Side-chain substitutions in a nanobody against a Bifidobacterium YdhG-like domain-containing protein

Target, the YdhG-like protein: MGGEPWGSGEDDAAGWRFAVSDTVRLREQCGRAKPERIPIGLEQHMAKFANVEEYLDSIADGRHRAEFKELLDWVHATWPQLVCEVKWNQPMFMDHGTFIIGFTALTNHVTVGSEPRAFEHAMPLIEQQHLKRGKKTFQIPYGRSDAWKVLEQIIEFTIADKRDVQTFWDQRRPEC

Starting nanobody, numbered sequentially along the chain: EVQLVESGGGLVQAGGSLRLSCVASGIISSDSALAWYRQPPGNERDWVATIKGDITGYADSVKGRFTVSRDNAKNTLYLQMNSLEPEDTATYYCWDNRRRIWGQGTLVTVSS

All structures and changes in binding described here came from prediction, not experiment.

The first variant changed T to L at position 50 and W to Y at position 95, and was predicted to bind far worse than its parent, the starting nanobody. In CDR2, T50 had hydrogen-bonded to the backbone of target A77 and rested against A77 and P80, while W95 in CDR3 had no consistent contact. The variant could not be placed reliably on the target. Leucine lacks threonine's hydroxyl, a plausible cause, although the two substitutions were not separated.

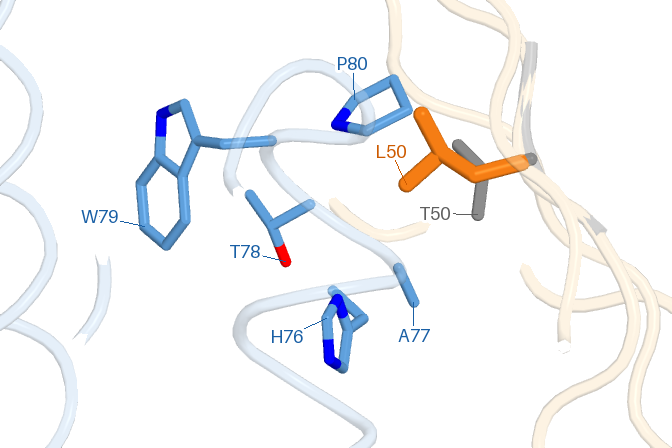
T to L at position 50, laid onto the parent's pose near target A77 and P80, with the old side chain gray, the new one orange and target residues blue. In every panel, a dashed line is a polar contact in that particular model; the discussion ignores those that don't recur across predictions.

Changing A to V at position 33 and R to K at position 100 was predicted to destabilize the complex severely. In CDR1, valine touched target T78 as alanine had, and in CDR3, lysine kept the salt bridge to target E152. However, the binder's N97 lost its hydrogen bond to E152. The branched valine may have crowded T78, but the contacts did not account for so large a drop.

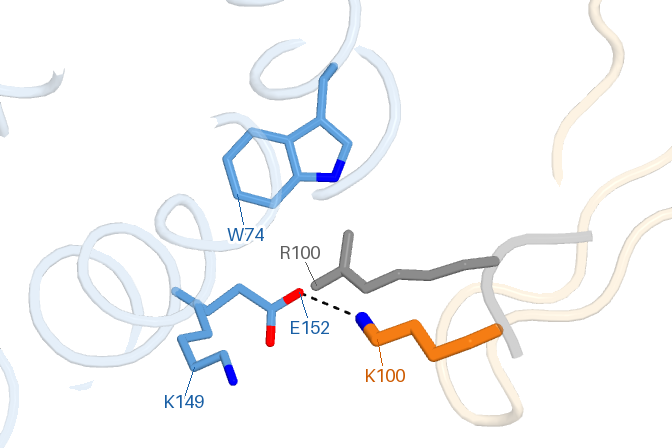
R to K at position 100, with target W74, K149 and E152.

A variant with K to L at position 52 and I to V at position 55 scored about level with the parent. Of these CDR2 residues, K52 had grazed target T78, W79 and E156, and I55 had lain against Q81. The nanobody now adopted a different pose, with L52 against target R117, E120, H121 and F157, and V55 against F157 and A160. The more hydrophobic loop may have suited that patch, but it brought no predicted gain and was not kept.

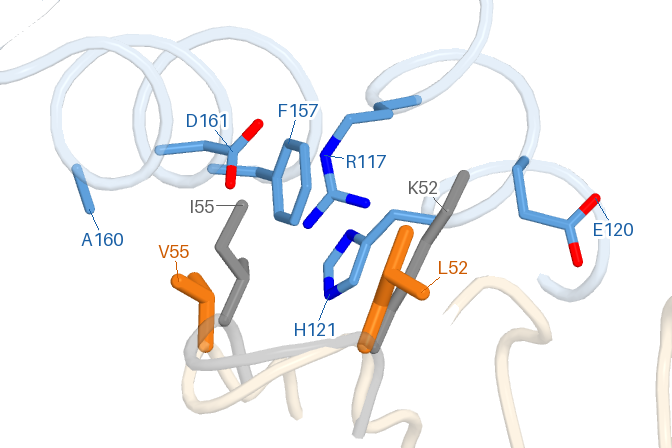
K to L at position 52 and I to V at position 55, with the old binder laid onto the new pose near target H121, F157 and A160.

With T to I at position 50 and T to K at position 56, the nanobody scored far below the parent and had no dependable pose. T56 had only brushed target P80, whereas T50 had supplied the hydrogen bond to the A77 backbone. Isoleucine retains threonine's branching but cannot make that bond, making position 50 the likelier source of the loss.

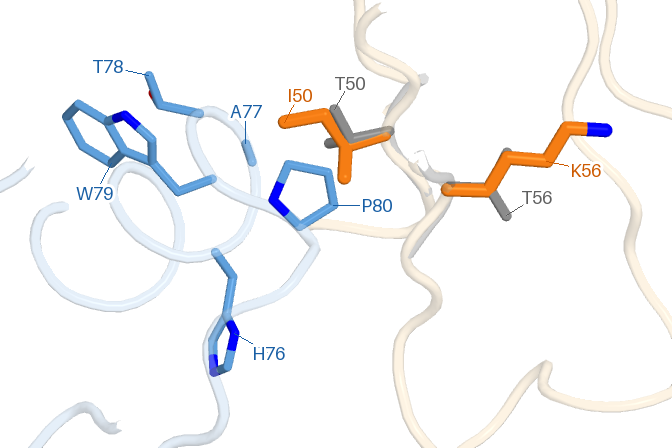
T to I at position 50 and T to K at position 56, laid onto the parent's pose near target A77 and P80.

Next came T to V at position 50 with N to Y at position 97, a pair predicted to bind much worse. No trustworthy pose emerged. Valine nearly matches threonine in shape but has no hydroxyl. In CDR3, N97 had hydrogen-bonded to target W74 and E152 and touched T78, and a bulky ring may not have fitted among them. Either substitution could have been responsible.

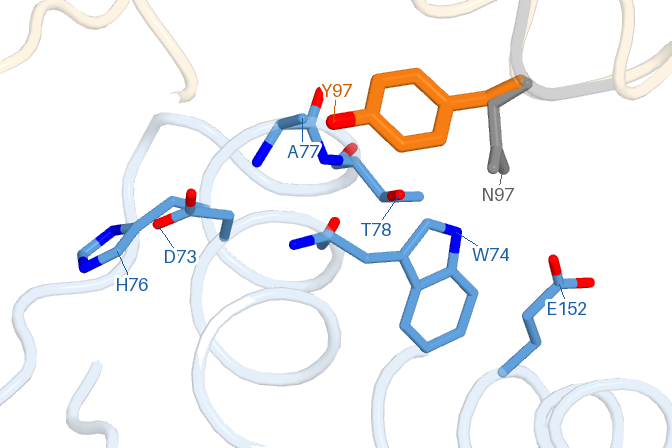
N to Y at position 97, laid onto the parent's pose near target W74, T78 and E152.

Combining T to K at position 56 with R to K at position 100 was predicted to stabilize the complex, and this variant became the parent. K56 still only skimmed target P80, and K100 preserved the salt bridge to E152. The binder's N97 traded its hydrogen bond to E152 for one to T78. These modest shifts did not show which lysine helped. Since both were tolerated here, their earlier partners, V33 and I50, looked more likely to have caused those losses.

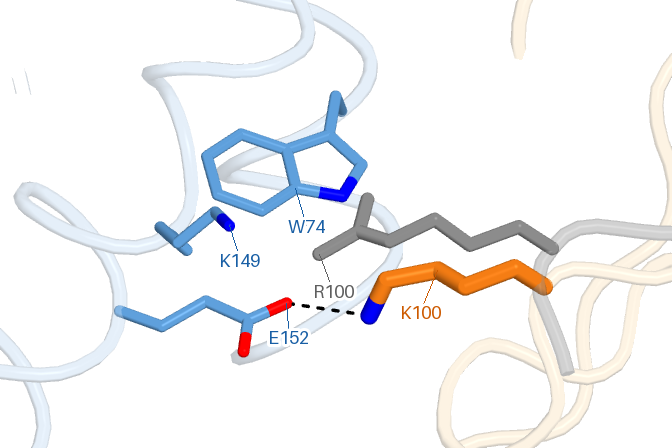
R to K at position 100, beside target W74, K149 and E152.

The single substitution of R to S at position 99 scored above the parent and was carried forward. Neither side chain at this CDR3 position made lasting contact with the target. Elsewhere, the binder's W95 came to rest against target W74 and A77, while N97 gave up its hydrogen bonds to W74 and T78. The effect was presumably indirect: removing a long, charged side chain may have let the loop settle and bring the tryptophan onto the helix.

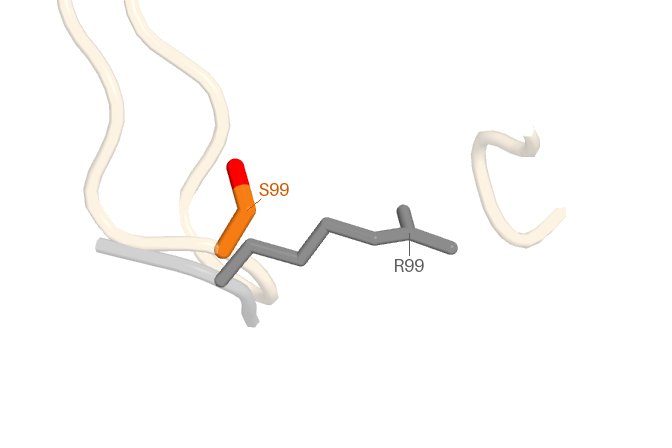
R to S at position 99, with no target residue near enough to be drawn.

A to V at position 33, together with N to T at position 97, was predicted to bind worse, so the parent stood. Both positions still touched target T78, but the binder's W95 lost its contact with A77. Two branched side chains beside T78 may have held the nanobody slightly off the helix, though their individual effects were unresolved.

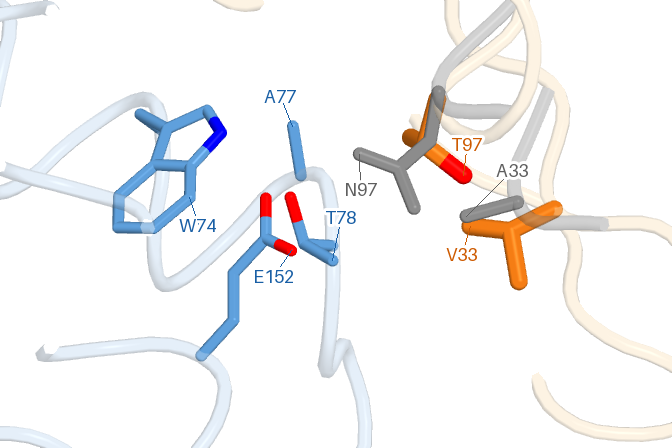
N to T at position 97 and A to V at position 33, with target W74, A77, T78 and E152.

Substituting N to K at position 97 and K to R at position 100 gave a variant predicted to bind better, which became the new parent. K97 kept the contact with target T78 and added a salt bridge to E152. The restored R100 was only marginally in touch with that glutamate, so the bridge had effectively moved from position 100 to 97. Lysine probably suited the site because its flexible chain could lie along T78 while its charge reached E152, although it was never tested alone.

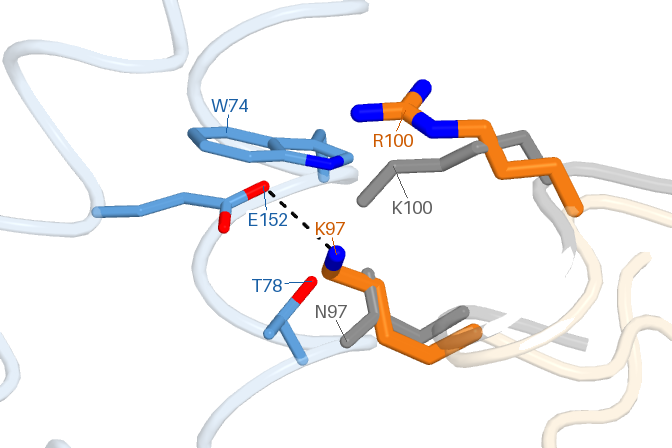
N to K at position 97 and K to R at position 100, with target W74, T78 and E152.

T to V at position 50 with K to D at position 97 was predicted to destabilize the complex greatly, leaving no reliable pose. Valine removed the hydroxyl that had presumably bonded to the target's A77 backbone. Aspartate replaced the positive partner of target E152 with a short, negative side chain likely to repel it. Both polar anchors were thus altered at once.

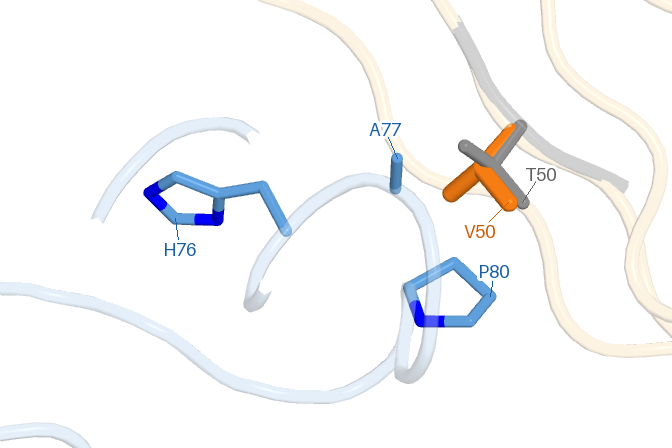
T to V at position 50, laid onto the parent's pose near target H76, A77 and P80.

The variant carrying I to R at position 55 and G to S at position 57 scored far below the parent, and its placement was uncertain. In the parent, I55 lay against target P80 and Q81, and G57 just reached P80. Arginine may have been a poor match for the nonpolar proline ring, or serine may have restricted a backbone shape that glycine allowed.

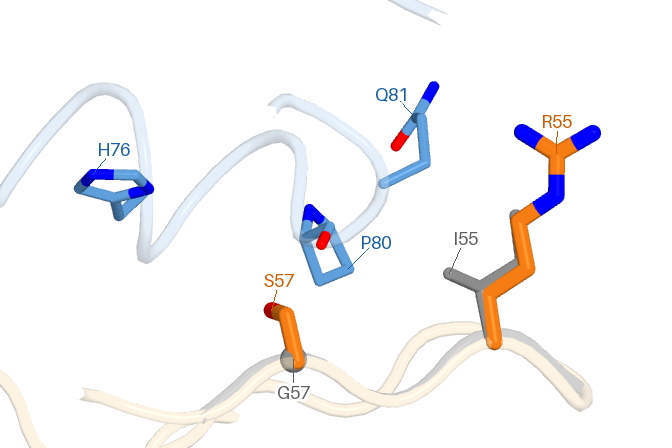
I to R at position 55 and G to S at position 57, laid onto the parent's pose near target H76, P80 and Q81.

On its own, K to V at position 52 was predicted to bind far worse. By this stage the parent's K52 leaned on target P80, and with valine no convincing pose remained. A short, branched side chain probably could not reproduce the contact made by lysine's long, flexible one.

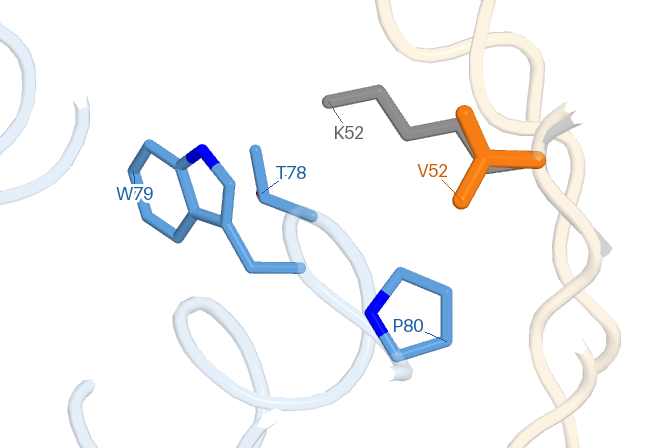
K to V at position 52, laid onto the parent's pose near target T78, W79 and P80.

Another single substitution, A to H at position 33, was predicted to destabilize the complex sharply. Alanine's methyl group had sat against target T78, and the histidine variant could not be positioned with confidence. Together with the valine results, this suggested there was little spare room at that spot.

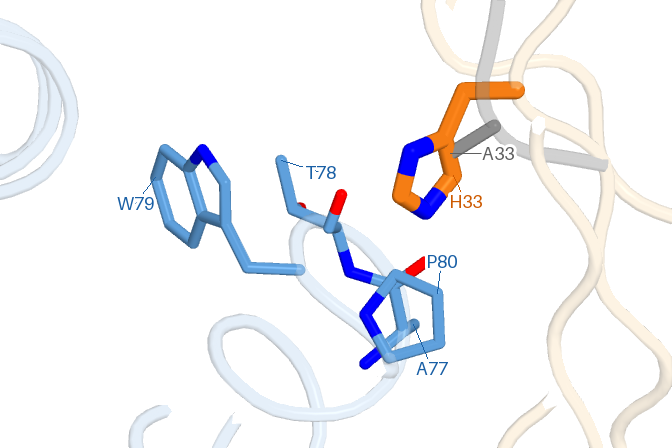
A to H at position 33, laid onto the parent's pose near target A77, T78, W79 and P80.

Pairing A to T at position 33 with G to L at position 57 scored far below the parent and yielded no credible pose. Both substitutions enlarged very small residues, one touching target T78 and the other at the edge of P80. Crowding at either site could have explained the result.

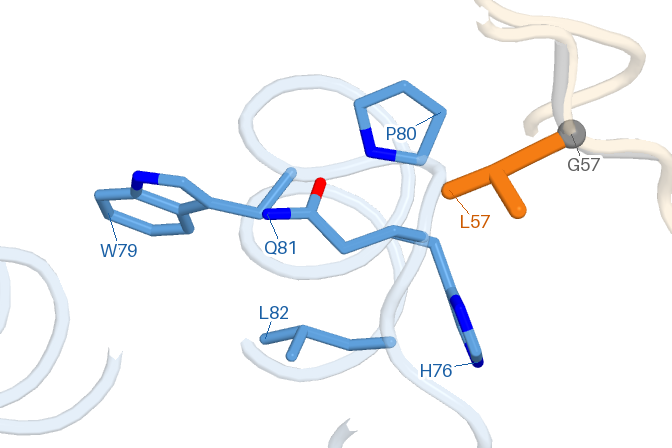
G to L at position 57, laid onto the parent's pose near target H76, P80 and Q81.

Changing K to Y at position 52 was predicted to bind much worse. Tyrosine contacted target P80 as lysine had, but the pose shifted. Aromatic rings often sit well against proline, yet here the rigid ring may have displaced the nanobody, or the lost charge may have mattered. Keeping the contact was not enough.

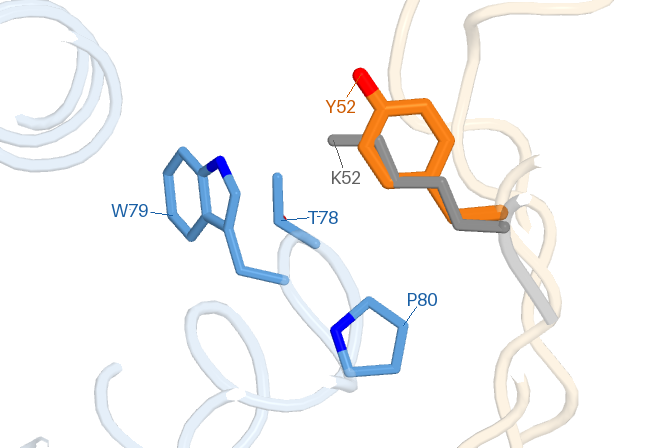
K to Y at position 52, with target T78, W79 and P80.

The best design was therefore the parent carrying T to K at position 56, N to K at position 97 and R to S at position 99, with position 100 back to arginine. It had a confidently modelled interface and was predicted to bind far better than the starting nanobody.

Final nanobody: EVQLVESGGGLVQAGGSLRLSCVASGIISSDSALAWYRQPPGNERDWVATIKGDIKGYADSVKGRFTVSRDNAKNTLYLQMNSLEPEDTATYYCWDKRSRIWGQGTLVTVSS

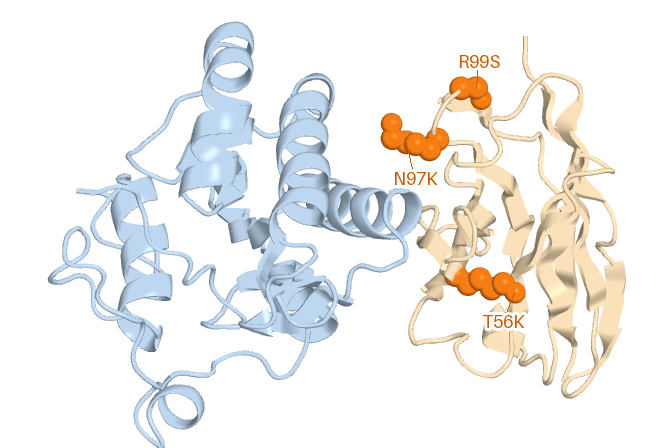
The whole final complex, with the target pale blue, the binder pale orange and side chains that differ from the start as orange spheres.

Overall, the predictions favored a close fit around target A77, T78 and P80, flanked by complementary charge. The binder's framework covered the helix, with Y37 against target A77, E44 against A66, and D46 forming a salt bridge to K69 despite lying near the like-charged D73. W47 lay across target D73, H76 and A77 and hydrogen-bonded to D73 through its backbone. None of those four positions was varied.

In the loops, the predictions favored a small alanine at 33 against T78, threonine at 50 to bond with the A77 backbone, and lysine at 52 and isoleucine at 55 over P80. They also favored tryptophan at 95 against W74 and A77, lysine at 97 to reach E152, and serine over arginine at 99. The changes to avoid were added bulk at 33 and valine or tyrosine at 52. On evidence from paired substitutions only, so were purely hydrophobic residues at 50, arginine at 55, replacements for glycine at 57, and an acidic or aromatic residue at 97.